# Fitting a nanobody to a PadR regulator

How does a binder grip a surface that mixes flexible, charged side chains with small greasy patches? Charges are costly to pull out of water unless they find partners, while nonpolar groups need a close fit. That is the problem posed by the lysine-rich loops and neighboring helices of our target, a transcription regulator PadR N-terminal domain-containing protein from Erysipelotrichaceae.

Target sequence: MPKKDHSKKNAFFKLELLVLSALRRQDYYGYEISGIIREHTHGMFDIKDGVLYPLLYRLEQSGYISSFTRTVRNRKRVYYHLESKGISYLDQLIVEYQSRISIIDEFIQWSKQGIEADQPK

The starting binder, a 119-residue nanobody: QVQLQESGGGLVQPGGSLRLSCAASGFTFSDYYMYWVRQAPEKGLEWVSTIEDDGDTTYYKDSVKGRFTVSRDNAKNTLYLQMNSLKPEDAAQYYCATVDLGFFSKEYRGQGTQVTVSS

Co-folded model of the target and the binder:
């Protein structure tokens, strides 16, 4: 049985899409990841640490990302890096998202265009 | 309305133990990840532990692994944190929290319970 993930059950898309997209740009430490996402989604997505770090753990266990320690201004920080397997997974997530949008668009167009062209009398 | 109420904090010696509880209401508790965060006066909010909705999968900040155990009782809508081998560094206000990941994410957090560790 696949594990029940509340974000998968009710989400329009997987949060992995946002996290892996951020890491595609460069390596970041965890706090930076949430900040980059918040900024570039205009505050719409503010992934809290209680959700972010379990997600990073799962992505690392799956081999999609890796972590390493770097010292910055005398502070040790754990940075995350997108691996090649993770790039492939991200591309799959993007295709799934785009497919969902396209299907919804088709339904909307059907609802608007069928009224005048296809309705029998 | 979502409500989260922490309890079980107190004063404890280094090496001691405490068990925190978080009573939840106003949502279907068994559908949500639950987590603990803490805040010490000199530090920002720090994630401690997360438990998934089924109670079987748990995550811990490295500094508390082996000492802290997160659990939940979905029948009682209650989240727990068993804290053993407490250190002065663990002294903080502890909050339970959850997030609604619908179209717009929203965090819900209680008012917290104070843990003080003194020699």
């Amino acid at each position: 049985m696949p594990k029940k993930d509340h974000s998968k059950k009710n989400a329009f898309f997987k949060l992995e899409l946002l996290v892996l997209s951020a890491l595609r740009r460069q390596d970041y430490y965890g706090y930076e990841i949430s900040g980059i996402i918040r900024e570039h989604t205009h505050g719409m997505f503010d992934i809290k640490d209680g959700v972010l770090y379990p997600l990073l753990y799962r992505l690392e266990q799956s081999g999609y990302i890796s972590s390493f320690t770097r010292t910055v201004r005398n502070r040790k920080r754990v940075y995350y890096h997108l691996e090649s397997k993770g790039i492939s997974y991200l591309d799959q997530l993007i295709v799934e998202y785009q497919s969902r949008i396209s299907i919804i668009d088709e339904f909307i167009q059907w609802s608007k265009q069928g009224i005048e062209a296809d309705q029998p009398k | 309305q979502v409500q989260l109420q922490e309890s079980g904090g107190g004063l404890v010696q280094p090496g001691g133990s405490l068990r925190l509880s978080c009573a939840a209401s106003g949502f279907t508790f068994s559908d949500y990840y639950m987590y603990w965060v803490r805040q010490a006066p000199e530090k920002g909010l720090e994630w401690v532990s997360t438990i998934e909705d089924d109670g079987d999968t748990t995550y811990y900040k490295d500094s508390v692994k082996g000492r802290f155990t997160v659990s939940r009782d979905n029948a009682k809508n209650t989240l727990y944190l068993q804290m053993n081998s407490l250190k002065p560094e663990d002294a903080a206000q502890y909050y339970c929290a959850t997030v609604d990941l619908g179209f717009f994410s929203k965090e819900y957090r209680g008012q917290g319970t104070q843990v003080t560790v003194s020699s």

None of these binders has been made or tested, so all structures and binding effects are predictions. Numbering runs sequentially along each chain, without an antibody scheme. Mutations are always in the binder, whose variable loops are CDR1, CDR2 and CDR3. Each mutant is built on and compared with the baseline, the best design so far.

1. The starting design has no reliably modelled position on the target, so its contacts are unknown. Would D31W+Y35E+T57D, spanning CDR1 and CDR2, compromise its hold? Result: Yes, the predicted hold weakens. The mutant cannot be placed reliably either, and no single mutation can take the blame.

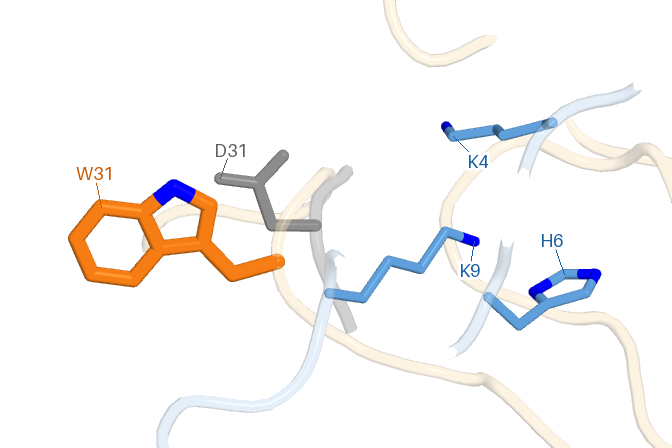
D31W near target Lys4, His6 and Lys9, with the old side chain in gray, the new one in orange and target residues in blue. The close-ups each come from a single predicted structure, whose polar contacts are dashed; the text goes by what most predictions agree on, which may be fewer bonds.

2. Y59Q trades an aromatic ring in CDR2 for a flexible amide. Is it tolerated without loss of affinity? Result: No, predicted affinity falls. The ring may offer useful packing surface, but there is no trustworthy pose to check this against.

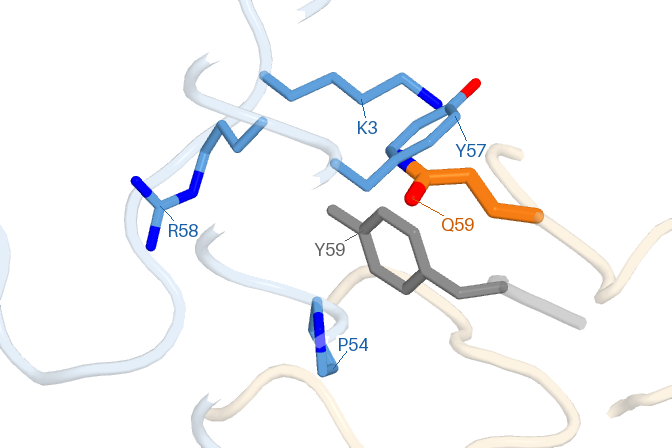
Y59Q beside target Lys3, Pro54, Tyr57 and Arg58.

3. T50F+V99M+S105Q enlarges one side chain in CDR2 and two in CDR3. What would you expect against the target? Result: Expect weaker binding. Crowding is a possibility, though the binder's placement remains uncertain.

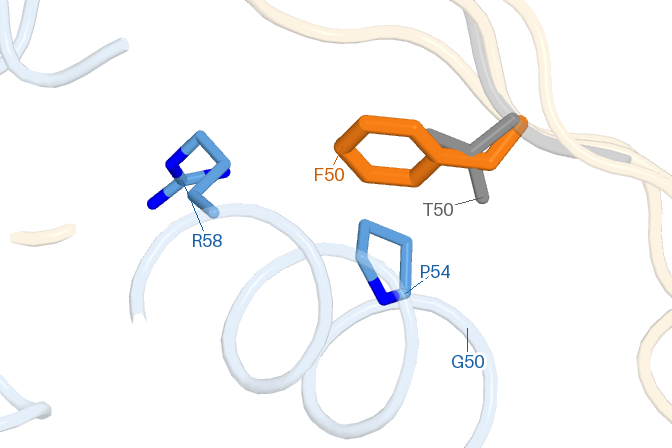
T50F with target Gly50, Pro54 and Arg58.

4. Y35T+E52D+L101V shrinks a side chain in each CDR. If we swap it in, does the binder hold on any differently? Result: Yes, its modelled grip loosens. There are no dependable contacts to explain why.

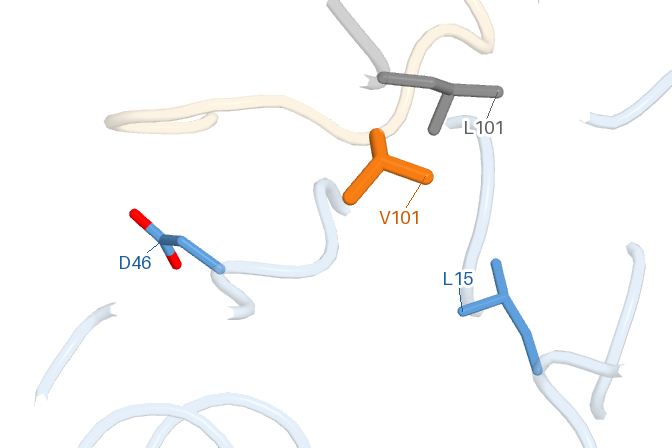
L101V near target Leu15 and Asp46, with the old binder overlaid on the new pose.

5. T50I replaces a CDR2 hydroxyl with extra hydrocarbon. Would it compromise the hold? Result: Yes, a weaker hold is predicted. The position may prefer something small or polar, although the complex is still too uncertain to tell.

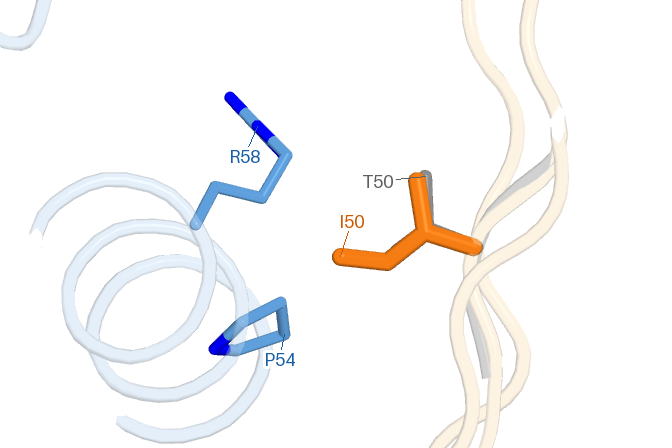
T50I near target Pro54 and Arg58, with the old binder overlaid on the new pose.

6. T57K adds a positive charge to CDR2. Is it tolerated without loss of affinity? Result: No, computed affinity drops. No clear pose emerges, so repulsion from the target's lysines is only a guess.

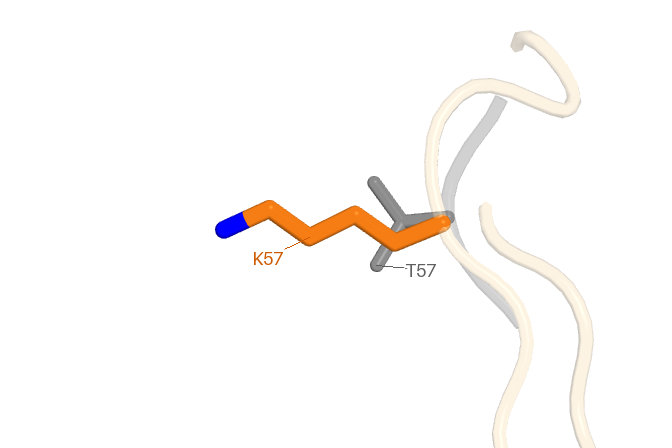
T57K, with the old binder overlaid on the new pose and no target residue near enough to draw.

7. M34L+T57E+L101K swaps a hydrophobic residue in CDR1, adds an acid to CDR2 and adds a base to CDR3. What would you expect? Result: Expect stronger binding, and this becomes the baseline. The binder now adopts a credible pose. Its Leu34 and Glu57 make no consistent contact, and its Lys101 only grazes target Lys9, so the contacts neither explain the gain nor single out a mutation.

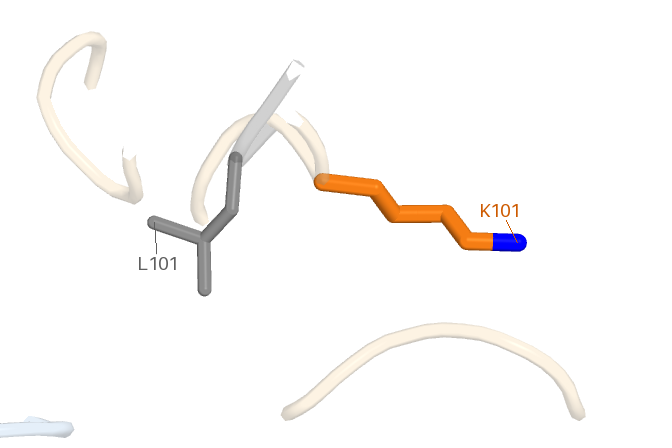
L101K, with the old binder overlaid on the new pose and no target residue within drawing range.

8. Binder Tyr33 rests on target Val51, and Phe103 in CDR3 on target Met44 and Phe45. Binder Tyr59 lies against target Pro54, Tyr57 and Arg58, hydrogen bonding to the arginine. Does Y33E+Y59F+F103L hold on any differently? Result: Yes, it is predicted to lose much of its hold. The pose becomes uncertain. Three aromatic contacts change at once, and any of them could be responsible.

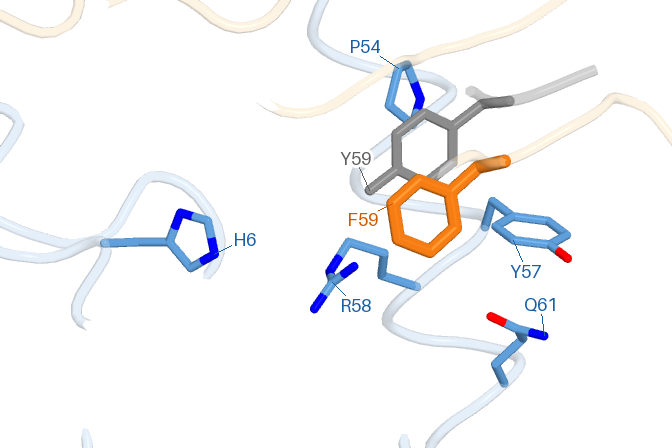
Y59F among target His6, Pro54, Tyr57, Arg58 and Gln61.

9. Binder Thr50 hydrogen bonds to the backbone of target Gly50 and touches Pro54. Would T50R compromise the hold? Result: Yes, severely, according to the prediction. No convincing pose remains. Arginine is probably too large to sit this close to the helix, and the earlier setback with isoleucine also fits a need for a small hydrogen-bonding residue.

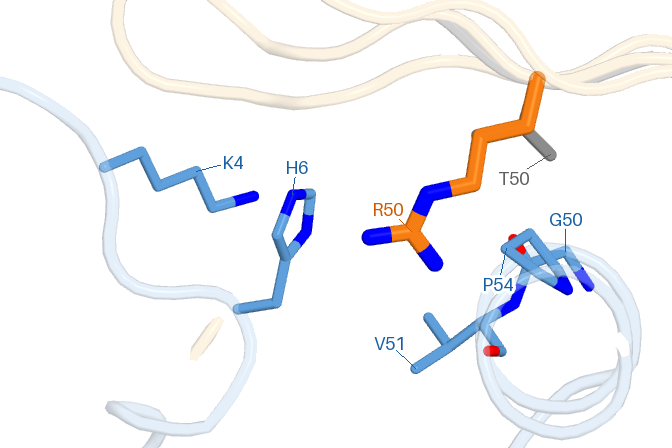
T50R overlaid on the earlier design's pose, with target Lys4, His6, Gly50, Val51 and Pro54.

10. Y33R replaces the CDR1 ring that covers target Val51. Is it tolerated without loss of affinity? Result: No, predicted affinity falls sharply. The binder can no longer be placed with confidence. A positive charge is plausibly a poor match for a valine with lysines nearby.

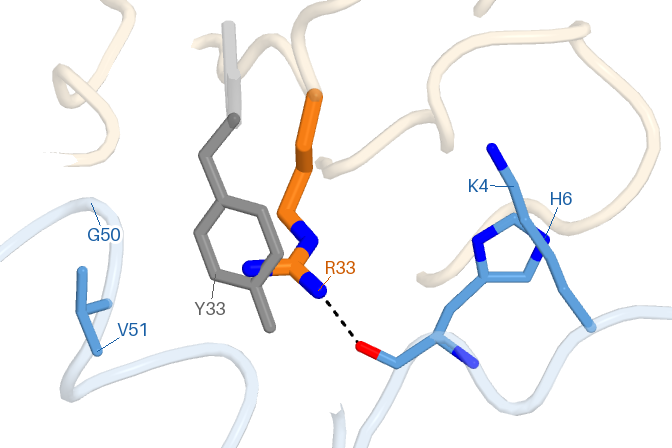
Y33R with target Lys4, His6, Gly50 and Val51.

11. Binder Glu52 in CDR2 leans on target His6 and hydrogen bonds to it. What would you expect from E52T? Result: Expect roughly unchanged binding, and the baseline keeps Glu52. Threonine still touches His6 without the hydrogen bond, while binder Phe103 loses contact with target Met44. Neither lost interaction seems essential in this setting.

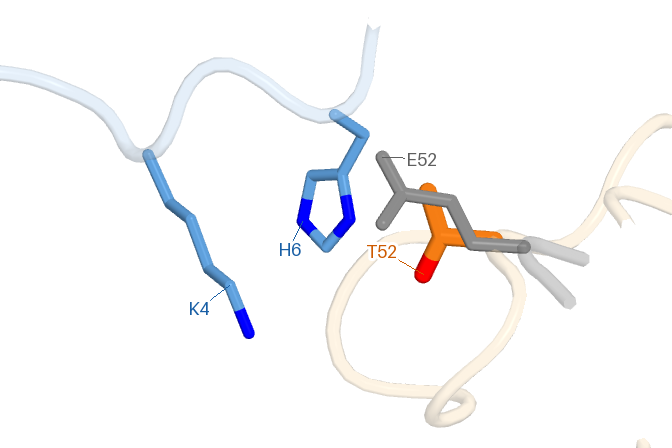
E52T beside target Lys4 and His6.

12. Binder Phe104 in CDR3 sits against target Leu15. If we swap in F104Y, does the binder hold on any differently? Result: Yes, it is predicted to hold on better, and Tyr104 joins the baseline. The tyrosine keeps Leu15, reaches target Val51 and makes a backbone-to-backbone hydrogen bond with target Lys48. That bond does not use the new hydroxyl, so the benefit may come from how the loop settles.

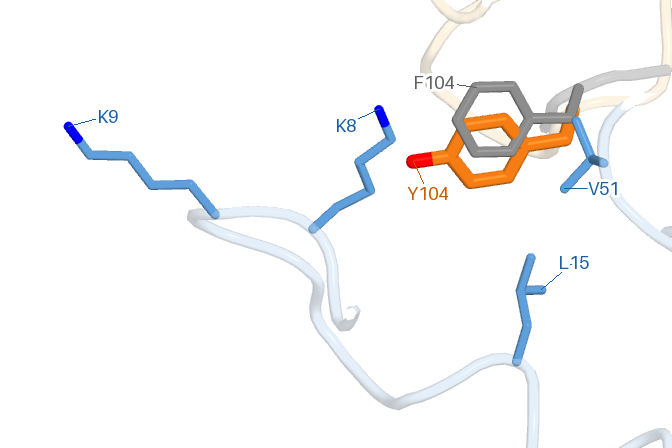
F104Y among target Lys8, Lys9, Leu15 and Val51.

13. Binder Ser30 in CDR1 and Lys101 have no lasting contacts, while Tyr104 engages target Leu15, Val51 and Lys48. Would S30D+K101S+Y104G compromise the hold? Result: Yes, the computed hold weakens. The pose shifts, and Gly104 merely brushes target Asp46, Ile47 and Lys48. Binder Phe103 trades target Met44 for Leu15, and binder Ser105 loses its packing and hydrogen bond with Asp46. The missing ring is a reasonable suspect, but this mutant does not isolate it.

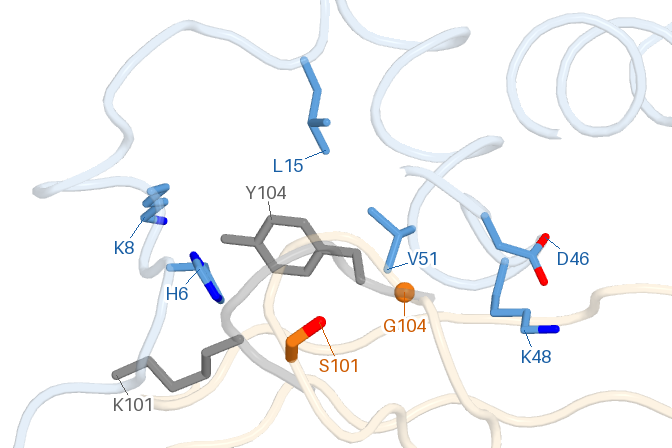
Y104G and K101S with target His6, Lys8, Leu15, Asp46, Lys48 and Val51.

14. Binder Val99 in CDR3 nestles against target Lys48. Is V99W tolerated without loss of affinity? Result: No, a large loss is predicted. The complex has no well-defined arrangement, suggesting that tryptophan's double ring cannot fit where the compact valine does.

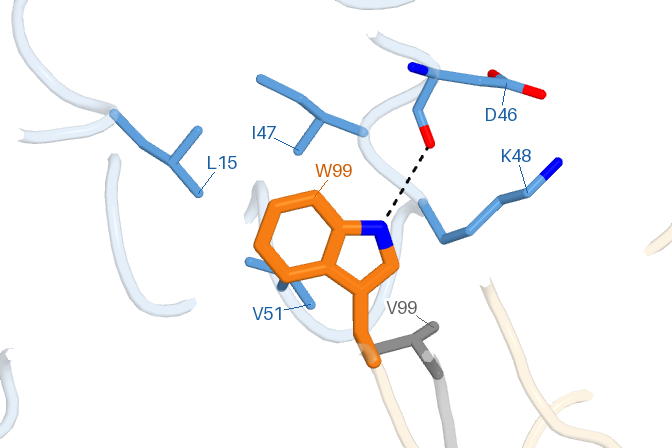
V99W with target Leu15, Asp46, Ile47, Lys48 and Val51.

15. Binder Tyr59 spans Pro54, Tyr57 and Arg58 on the target helix. What would you expect from Y59I? Result: Expect weaker binding. Isoleucine touches the same residues, but binder Tyr104 loses its backbone bond to target Lys48. Since glutamine also fares worse here, a broad, flat ring may seat the binder better than either substitute.

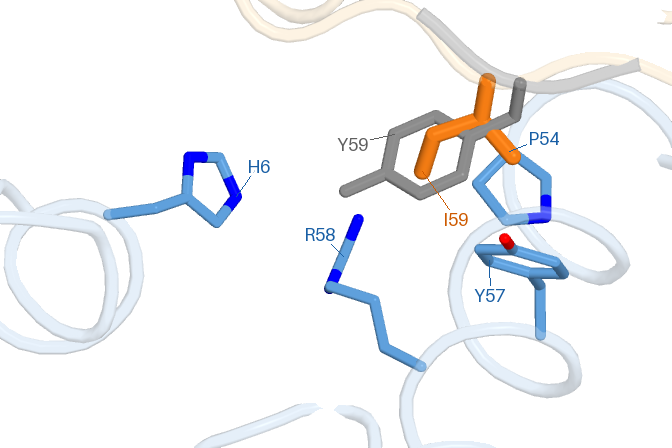
Y59I beside target His6, Pro54, Tyr57 and Arg58.

16. In this baseline, binder Tyr33 touches target Lys8 and Val51, Glu57 touches target His6, and Phe103 touches target Met44 and Phe45. Does Y33R+E57G+F103L hold on any differently? Result: Yes, its modelled hold is far weaker. No reliable pose survives. Y33R is damaging alone in mutant 10 and could account for this, leaving the effects of the other two unknown.

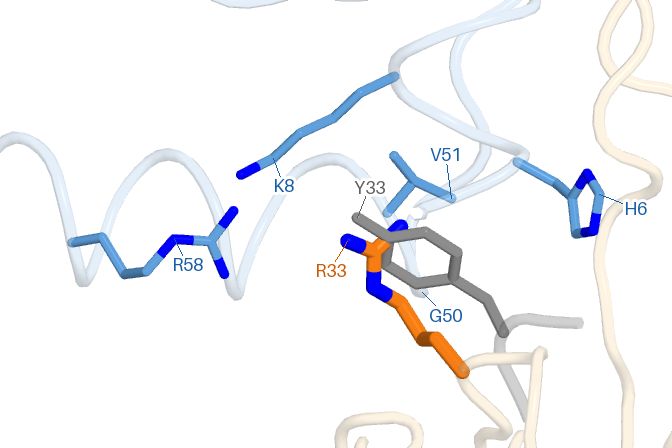
Y33R with target His6, Lys8, Gly50, Val51 and Arg58.

17. Binder Tyr35 in CDR1 lies over target Gly50. Would Y35E compromise the hold? Result: Yes, the predicted hold is much weaker. The binder's placement becomes unclear. Glycine leaves the helix backbone open for a ring to cover, whereas glutamate probably brings an unpaired charge there, close to target Asp49.

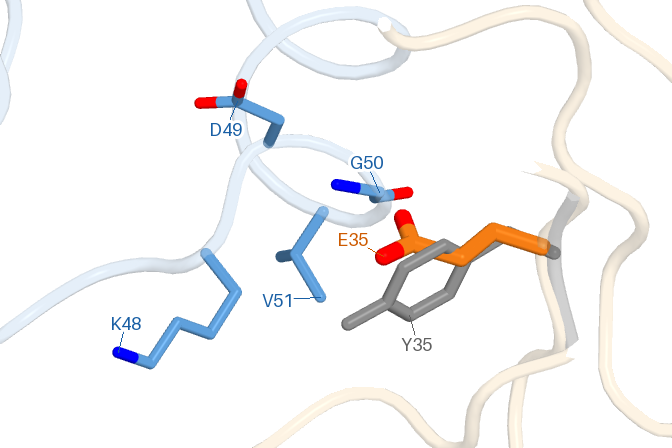
Y35E overlaid on the earlier design's pose, with target Lys48, Asp49, Gly50 and Val51.

18. Y33L replaces the CDR1 ring that touches target Lys8 and Val51. Is it tolerated without loss of affinity? Result: Yes, and predicted affinity even improves greatly, making this the baseline. Leucine keeps both contacts. Elsewhere, binder Asp53 gains a salt bridge to target Lys4, framework Trp47 reaches target Gly50, and binder Val99 reaches target Val51. A smaller nonpolar side chain may let the surfaces close together, as the long, charged arginine apparently cannot.

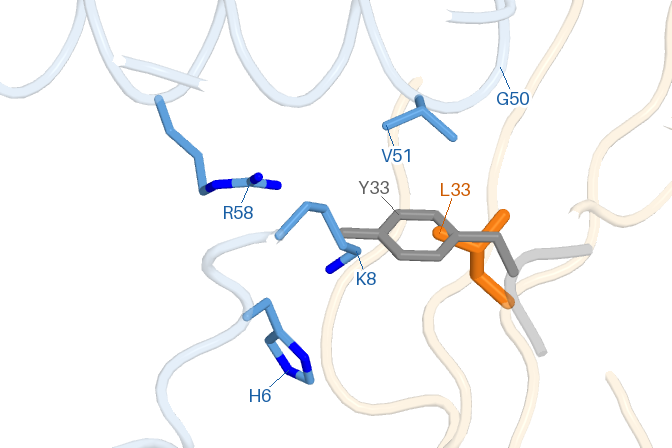
Y33L with target His6, Lys8, Gly50, Val51 and Arg58.

19. Binder Tyr104 now lies against target Lys8, Leu15 and Val51. What would you expect from Y104G alone? Result: Expect far weaker binding. Glycine makes no stable contact. Binder Leu33 also loses target Lys8, and the salt bridges from binder Glu52 to target Lys8 and from binder Asp53 to target Lys4 disappear. The ring seems both to cover a nonpolar patch and to help position the target's lysine-rich loop.

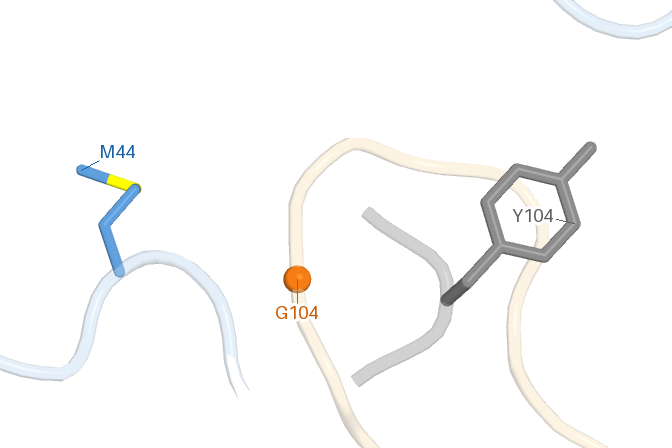
Y104G near target Met44, with the old binder overlaid on the new pose.

The best design overall is mutant 18, which carries Y33L+M34L+T57E+L101K+F104Y. It is predicted to bind far better than the start, with a confidently modelled interface.

Final sequence: QVQLQESGGGLVQPGGSLRLSCAASGFTFSDYLLYWVRQAPEKGLEWVSTIEDDGDETYYKDSVKGRFTVSRDNAKNTLYLQMNSLKPEDAAQYYCATVDKGFYSKEYRGQGTQVTVSS

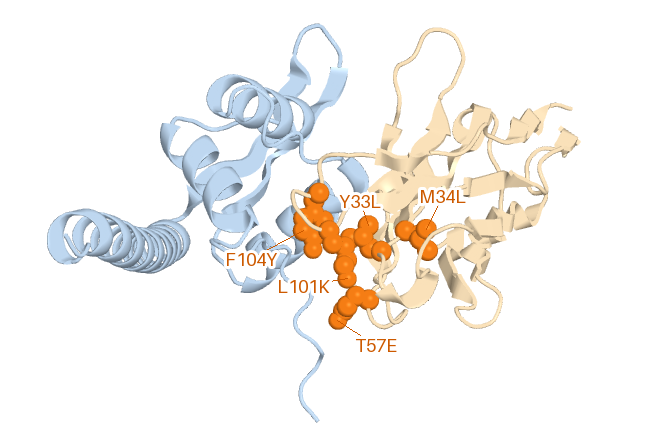
The whole final complex, with the target in pale blue, the binder in pale orange and side chains that differ from the start as orange spheres.

So what does this target want? The predictions favor close packing around its Gly50, Val51 and Pro54. On the binder, that means a medium-sized nonpolar residue at 33, a compact Val99, and a small Thr50 that can hydrogen bond to the target backbone. They also favor rings: Tyr35 over target Gly50, Tyr59 along target Pro54, Tyr57 and Arg58, and Tyr104 against target Lys8, Leu15 and Val51. Binder Trp47, Phe103 and Ser105 extend the modelled interface, though none is varied alone.

Around this core, the final model pairs binder acids with target bases: Glu52 with Lys8 and Arg58, Asp53 with Lys4, and Glu57 with Lys3. Their individual worth is less certain, since threonine replaces Glu52 with little predicted effect in an earlier baseline. The predictions argue most clearly against arginine at binder position 33, glutamate at 35, extra bulk at 50 or 99, and removing the rings at 59 or 104.